# Reading a Charged and Aromatic Patch: Nanobody Substitutions Against a Plasmid Stabilization Protein

How does a small binding domain hold a surface that is greasy and charged at once? The target is a bacterial plasmid stabilization system protein, and the sequence used here may be one domain of it. The patch of interest runs across neighboring strands and loops. Aromatic residues (W51, Y54, F74, F76) offer broad nonpolar faces, while acids (E50, E67, E72, E78) and a base (R4) sit among them. A side chain that satisfies one neighbor may offend the next.

The binder is a nanobody, a single antibody domain that reaches its target mainly through three loops, CDR1, CDR2 and CDR3. Every structure and every outcome below is a model's prediction; none is a laboratory result. Residues are numbered sequentially along each chain, not by an antibody scheme.

Target sequence: MKWRIGYSKEADKFIQKHNIRIEVREEMKKFLIKMKGENVNIDLRKLSGEWKGYYRLRKGKLRIIFEVSKSERFLFVEKIDFRGDVYK

Starting nanobody, the first template: EVQLVESGGGLVQPGGSLRLSCVGSGRFFSYSVVGWYRQAPGQEPEFLARITRFGSTDYADSVKGRFTISRDLAKSTVYLQMDYLKPEDTAVYYCNAHRPSSGEEAWGQGTQVTVSS

Modelled complex:
Amino acid sequence: MKWRIGYSKEADKFIQKHNIRIEVREEMKKFLIKMKGENVNIDLRKLSGEWKGYYRLRKGKLRIIFEVSKSERFLFVEKIDFRGDVYK
Amino acid sequence: EVQLVESGGGLVQPGGSLRLSCVGSGRFFSYSVVGWYRQAPGQEPEFLARITRFGSTDYADSVKGRFTISRDLAKSTVYLQMDYLKPEDTAVYYCNAHRPSSGEEAWGQGTQVTVSS
């Protein structure tokens, strides 16, 4: 499977600042495994409102907001933070 | 119902520059992820660049540093600035818009870019 994972500038800055690139990459890979139909333990939710079409993945205090295109085989991480009040 | 129109293609010498435009329907375009792809004869389409509805960008390694994608929301237009063009960049260039909320997708008809040696 040849999927592309992209990051916004803000997400990239957050990843750099907190040195969590490996952790974030592993969570995105878990999402891809779940999409293939395999069982994997991830805390995943679909978003609504302005973020309709996006997902939120949580791991501990880490929260990752991203979108997926199956037809174009890409994941794009738009925002990352450590706390819950990033989006409505 | 959704239409995308590319423009700005043409003939350019190696080392030259071109700026492509992709114009789309207002509401659909504002909520879309917009990307540029190219296809040379006998080859599979190649992803070049993408800009999200929030302005974040992503580039293929083959064009990083030479191509720049940008969006003008007021004009409902996405641009691809192409610098330091090479004969290998010769292809038909397509824009694509994808709306995350619905999965709806549209493609333009393409614009030819020819880099002559």

The model cannot place this first template on the target with any confidence, so its contacts are unknown. Each variant is compared with the current template and replaces it only if it is predicted to be better.

## Along CDR2: positions 52, 53, 59 and 54

What happens if T52, a small polar residue in the binder's CDR2, becomes glycine? T52G underperforms the template in silico, and the template stays. Glycine removes the side chain altogether, leaving nothing at this position to pack or hydrogen-bond. That may matter, but neither version has a dependable pose, so no contact can be cited for the loss.

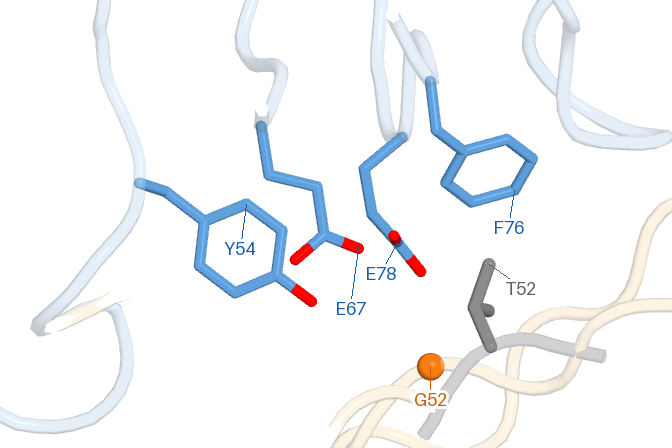
Close-up of T52G, with the old side chain in gray, the new one in orange and target residues Y54, E67, F76 and E78 in blue. Each close-up shows one of several predicted models, with close polar atoms joined by dashes; a bond that most other predictions lack is treated as absent in the text.

Next door is R53, also in CDR2. Does a large aromatic serve better than a long, charged side chain? R53F is inferior by the score, and the template is kept. The substitution gives up a positive charge and hydrogen-bonding ability for a nonpolar ring. Without a trustworthy pose before or after, the contacts cannot say why this costs anything.

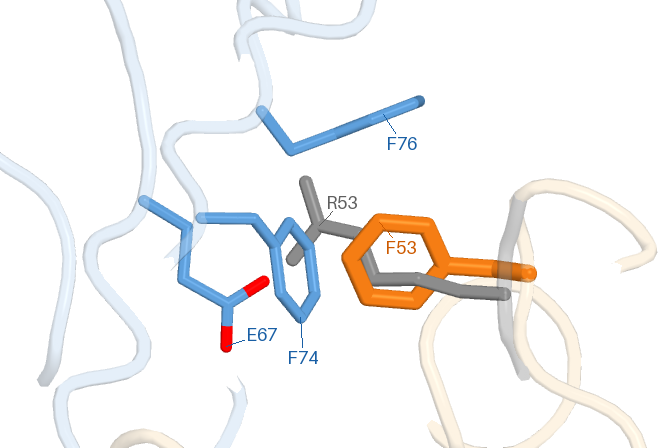
Close-up of R53F, with the old binder laid onto the new pose and target residues E67, F74 and F76 shown.

Y59 lies at the far end of CDR2. Can glutamine, which is polar but not aromatic, take its place? Y59Q brings a predicted loss, so the tyrosine remains. The ring disappears and an amide replaces it. With both poses uncertain, the reason stays open.

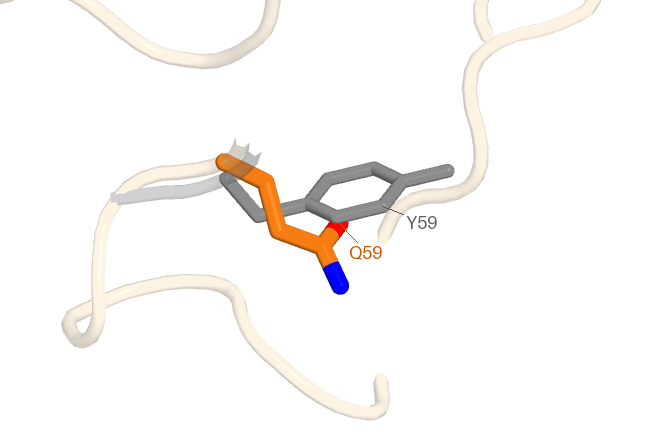
Close-up of Y59Q, with the old binder laid onto the new pose and no target residue close enough to be drawn.

F54 sits in the middle of CDR2. Would histidine, still a ring but a more polar one, do the same job? F54H ranks below the template in the predictions and is not carried forward. Histidine is smaller and less greasy than phenylalanine, which could weaken nonpolar packing, though no reliable contacts exist here to test that idea.

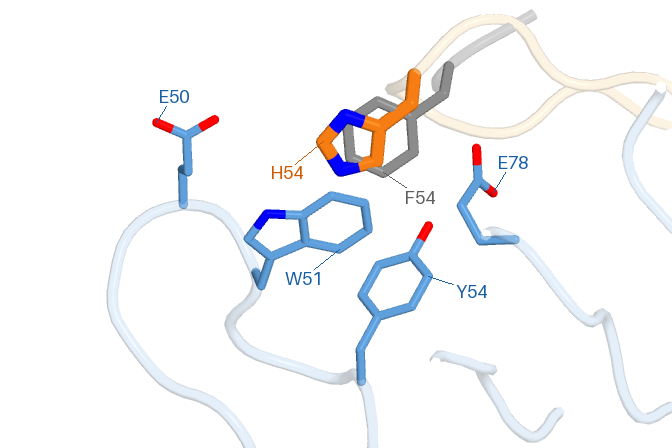
Close-up of F54H, with target residues E50, W51, Y54 and E78 shown.

## CDR3, position 96

Now to CDR3, where N96 is a short polar residue. What does histidine do there? N96H outperforms the template in silico by a large margin and becomes the new template. The asparagine had no dependable contacts to compare; H96 is modelled with a hydrogen bond to the target's E72 and packs against the same residue. A likely reason is that histidine offers a larger polar ring, one that can also carry positive charge, to an acidic neighbor.

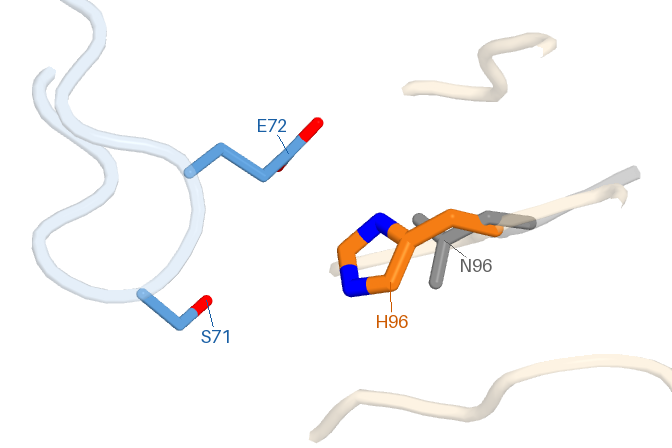
Close-up of N96H, with target residues S71 and E72 shown.

## CDR2 again, with H96 in the template

The new template has a usable pose, so the CDR2 contacts can be read. Is the charge of R53 needed, or will a compact nonpolar residue do? R53V is a large predicted loss, and R53 stays. In the template, the arginine side chain hydrogen-bonds to the backbone of the target's E50. Valine's side chain cannot form a hydrogen bond, which probably contributes; the variant itself has no dependable pose.

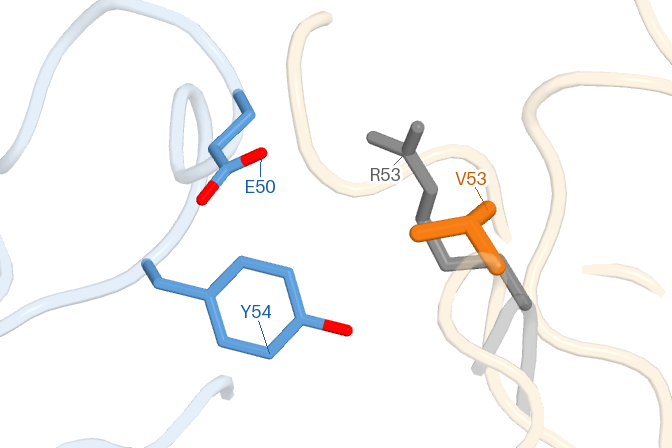
Close-up of R53V, with target residues E50 and Y54 shown.

Can leucine stand in for F54, keeping the grease but losing the ring? F54L is far inferior by the score, so the template is unchanged. F54 packs against W51, Y54 and E78 of the target, two of them aromatic. Leucine is nonpolar too, but it lacks the flat ring that suits such neighbors, a plausible reason for the drop. No confident placement of L54 is available to confirm it.

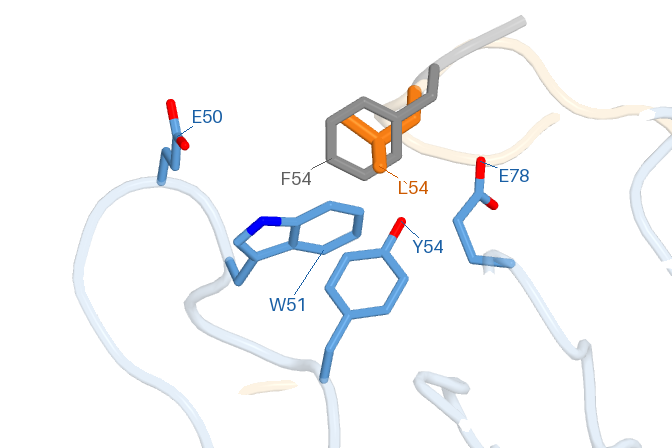
Close-up of F54L, with target residues E50, W51, Y54 and E78 shown.

What does the small hydroxyl residue S56 contribute, if glycine replaces it? S56G gives a predicted loss, and the serine is retained. S56 packs on the target's S8 and F76 and hydrogen-bonds to E78. G56 keeps only faint contact with F76 and E78. Losing the hydroxyl, and with it the bond to an acid, is the simplest explanation.

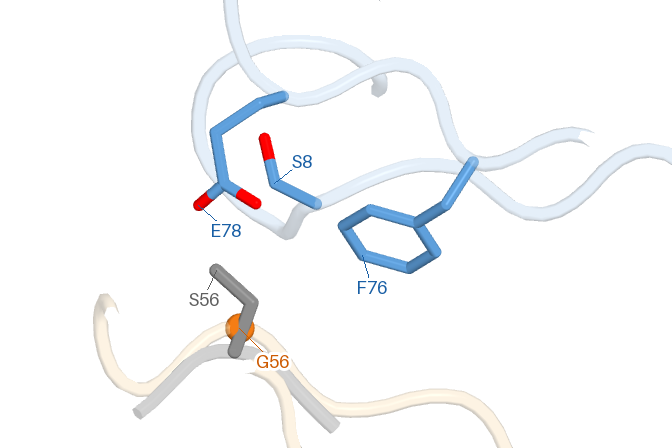
Close-up of S56G, with target residues S8, F76 and E78 shown.

If leucine is one nonpolar replacement for F54, what about the smaller, branched valine? F54V underperforms heavily in silico, and the phenylalanine remains. The same packing on W51, Y54 and E78 is at stake. Valine has even less surface to offer, so lost aromatic bulk is again a reasonable inference, although V54 cannot be placed reliably.

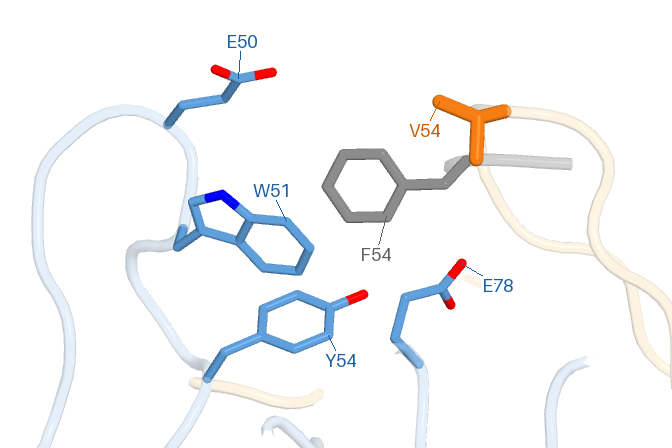
Close-up of F54V, with the variant laid onto the earlier design's pose and target residues E50, W51, Y54 and E78 shown.

R50 opens CDR2 in a mixed setting: it forms a salt bridge with the target's E72 and packs on F74, yet lies close to R4, which has the same charge. Does valine, which removes both the attraction and the repulsion, help or hurt? R50V is a large loss by prediction, and the template holds. Valine cannot form the salt bridge, and that may outweigh any relief near R4. There is no reliable pose of the variant to check against.

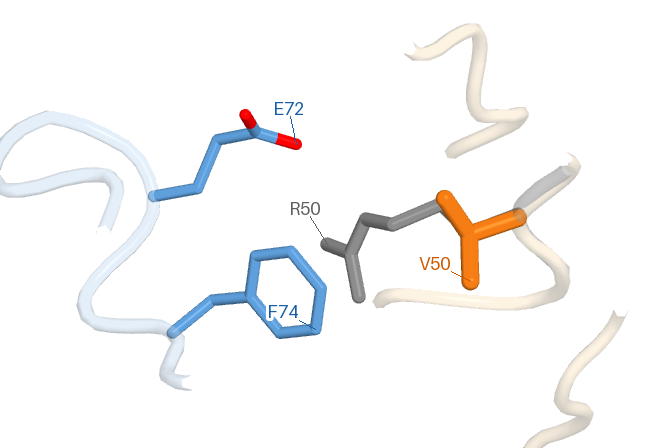
Close-up of R50V, with the variant laid onto the earlier design's pose and target residues E72 and F74 shown.

At position 52, could a positive charge exploit the nearby acid E78? T52K falls far below the template in the predictions, so T52 stays. The threonine packs on the target's F76 and hydrogen-bonds to E78. On charge alone, lysine looks compatible with E78, so charge does not account for the drop. K52 has no dependable pose, and the contacts leave the result unexplained.

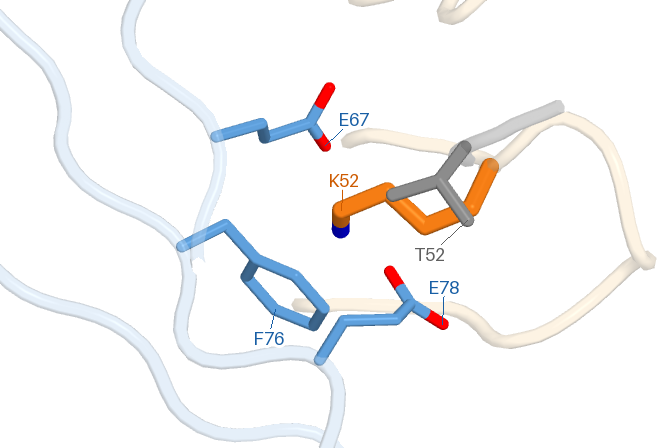
Close-up of T52K, with target residues E67, F76 and E78 shown.

## CDR3, position 98

H98, in CDR3, hydrogen-bonds to two acids of the target, E67 and E72. What follows if it becomes an acid itself? H98E is greatly inferior by the score, and histidine is kept. Glutamate would bring a negative charge toward two others, so repulsion is the likely cause. The model offers no confident pose for E98.

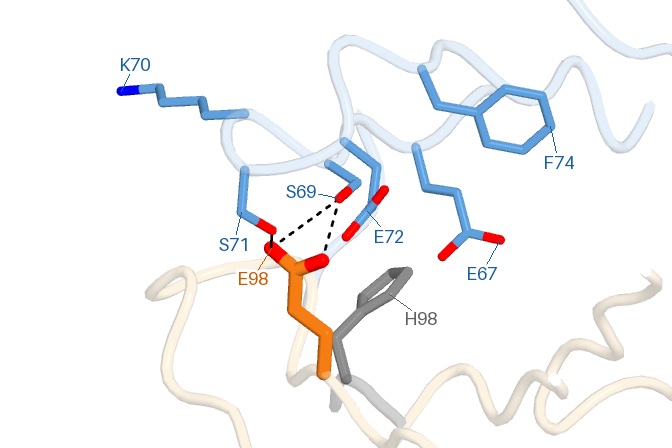
Close-up of H98E, with target residues E67, S69, K70, S71, E72 and F74 shown.

## CDR2: positions 50, 52, 58 and 56

If the charge at position 50 is what counts, will lysine do as well as arginine? R50K is another large predicted loss, so R50 remains. Lysine keeps the positive charge that pairs with E72, which means that charge alone does not secure this position. Arginine's broader, flatter end group may also matter beside F74, but K50 lacks a trustworthy pose and that remains a guess.

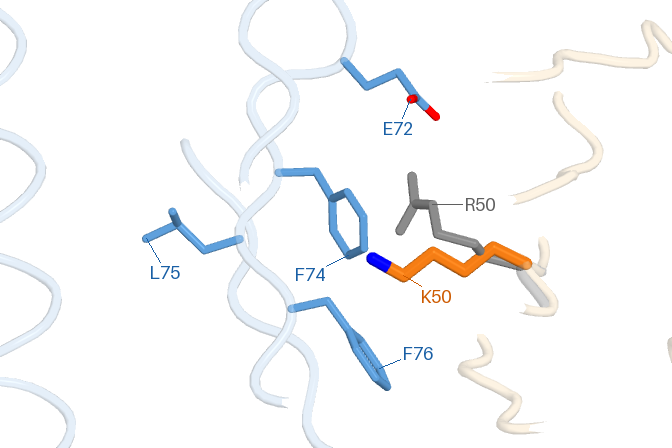
Close-up of R50K, with the variant laid onto the earlier design's pose and target residues E72, F74, L75 and F76 shown.

Would tyrosine at position 52 gain from the target's aromatic residues? T52Y scores about level with the template and is not carried forward. The threonine's packing on F76 and hydrogen bond to E78 give way to packing on both F74 and F76. Elsewhere, the binder's Y37 no longer packs on E72, and S56 loses its hydrogen bond to E78. Extra aromatic contact may roughly offset the lost polar ones.

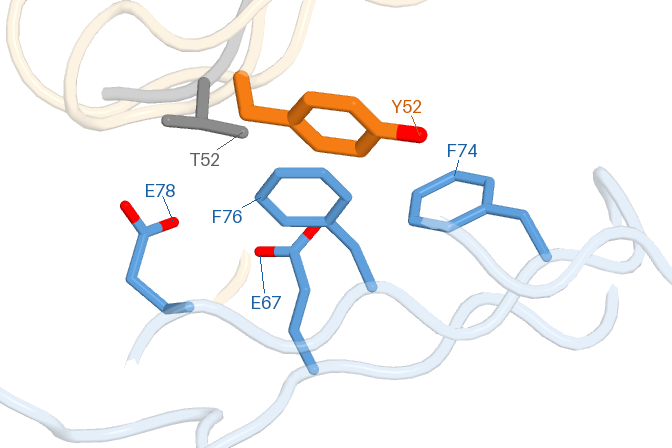
Close-up of T52Y, with target residues E67, F74, F76 and E78 shown.

D58, late in CDR2, forms a salt bridge with the target's R4 and packs on F76. Can serine, polar but uncharged, replace it? D58S underperforms by a wide margin in silico, and the aspartate stays. Serine has no negative charge to offer R4, the most direct explanation, though S58 is not placed with confidence.

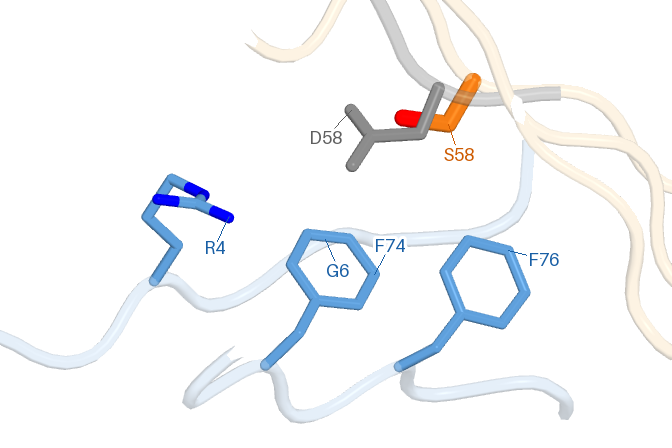
Close-up of D58S, with target residues R4, G6, F74 and F76 shown.

And if the charge at 58 is reversed instead? D58K is also a large predicted loss, leaving the template as it was. Lysine would set a positive charge near R4, turning attraction into probable repulsion. As with serine, the variant has no dependable pose.

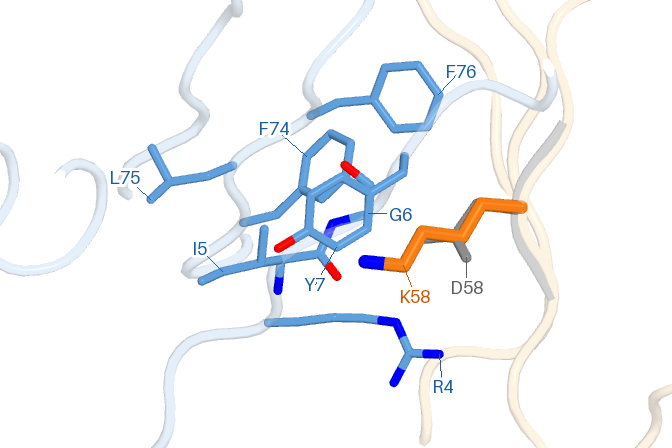
Close-up of D58K, with the variant laid onto the earlier design's pose and target residues R4, I5, G6, Y7, F74, L75 and F76 shown.

Back at S56, is it small size or the hydroxyl that matters? Alanine keeps the side chain small but cannot hydrogen-bond. S56A is far inferior by the score, and serine is retained. The lost bond to E78 is a fair inference here, as it was for glycine. Why alanine should fare worse than glycine is not clear from the contacts, since A56 cannot be placed reliably.

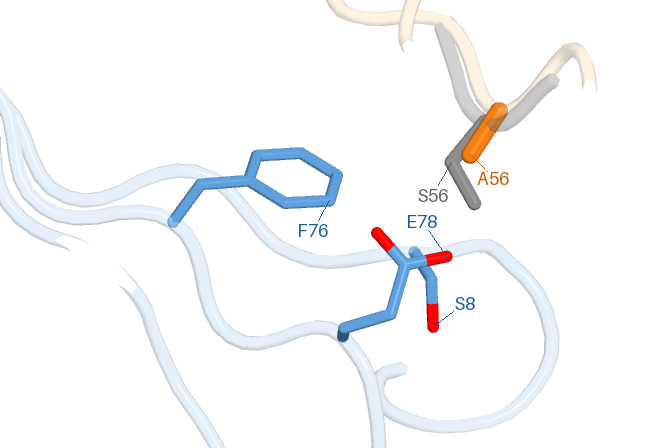
Close-up of S56A, with the variant laid onto the earlier design's pose and target residues S8, F76 and E78 shown.

## CDR1, position 33

V33, in CDR1, makes only slight contact with the target's E67. What if threonine, similar in size but carrying a hydroxyl, takes over? V33T is a plain predicted gain and becomes the new template. T33 hydrogen-bonds to E67 and packs on F74, so a polar group facing an acid is a likely benefit. The surroundings shift too. P100 now packs on E67 and W107 on E72, while the binder's E105 comes close to E72, which shares its charge. R50 loses its salt bridge with E72, H96 its hydrogen bond to E72, and H98 its hydrogen bond to E67. The gain therefore reflects a rearrangement as well as one new bond.

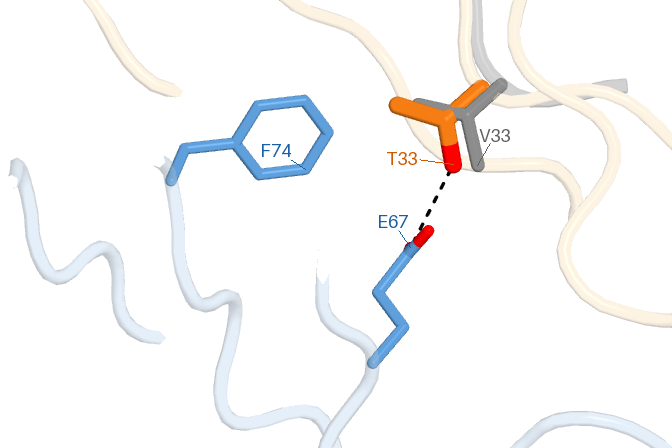
Close-up of V33T, with target residues E67 and F74 shown.

## The tip of CDR2, with T33 in the template

Does leucine at position 54 behave differently now that T33 is present? F54L gives a predicted loss, and the template stands. This time the variant has a readable pose: L54 still packs on W51 and E78 but no longer on Y54. R50 regains its salt bridge with E72, H96 regains its hydrogen bond there, and R53 packs on Y54. In exchange, T33 no longer packs on F74, P100 leaves E67, and E105 moves away from E72. The missing ring beside Y54 is a reasonable explanation, and the regained polar contacts do not make up the difference.

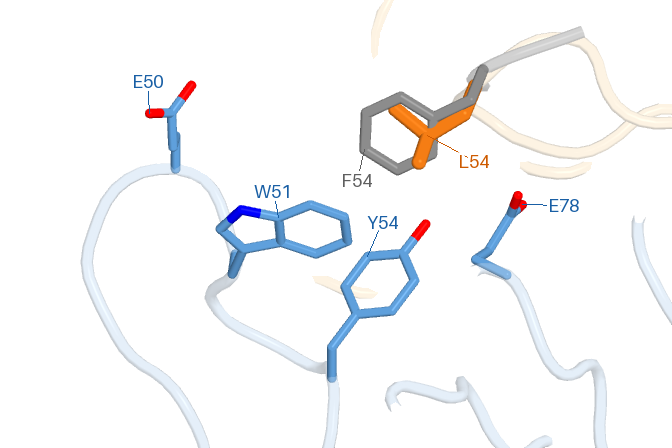
Close-up of F54L in the template carrying T33, with target residues E50, W51, Y54 and E78 shown.

## The whole interface

The best design overall is the template carrying N96H and V33T. It is predicted to be far better than the starting nanobody, with moderate confidence in its modelled interface.

Final design: EVQLVESGGGLVQPGGSLRLSCVGSGRFFSYSTVGWYRQAPGQEPEFLARITRFGSTDYADSVKGRFTISRDLAKSTVYLQMDYLKPEDTAVYYCHAHRPSSGEEAWGQGTQVTVSS

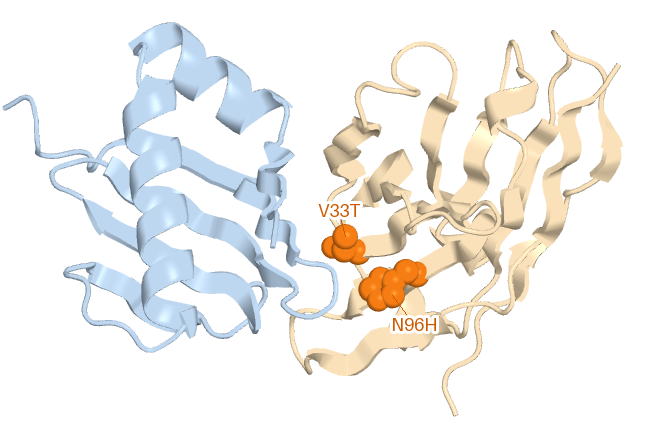
The whole final complex, with the target in pale blue, the binder in pale orange and the side chains that differ from the start as orange spheres.

## What this target wants from a binder

The predictions favor a CDR2 that matches the patch residue by residue. Position 54 wants a large aromatic side chain against W51 and Y54: leucine, valine and histidine all fall short. Position 58 wants a negative charge for R4; neutral serine and positive lysine both lose heavily. Position 53 favors arginine, which reaches the backbone of E50, over valine or phenylalanine.

Position 50 favors arginine specifically, since lysine fails despite its charge. The salt bridge to E72 cannot be the whole reason, because the best design lacks it. Position 56 favors serine over glycine and alanine, probably for its hydroxyl near E78, though T52Y loses that bond at no net cost. Position 52 accepts threonine or tyrosine, but not glycine or lysine. Y59 is preferred to glutamine; in the final model its backbone hydrogen-bonds to R4, which leaves the role of its side chain unsettled.

Around the acids E67 and E72, the predictions favor polar side chains that are not themselves acidic: threonine at 33, and histidine at 96 and 98. Glutamate at 98 is the clearest thing to avoid. Framework residues Y37, F47 and W107 add packing on E72 and R4, but no substitution tests them directly. In short, keep the aromatic at 54, pair opposite charges, give the acids hydrogen-bonding partners, and do not assume that a matching charge is enough.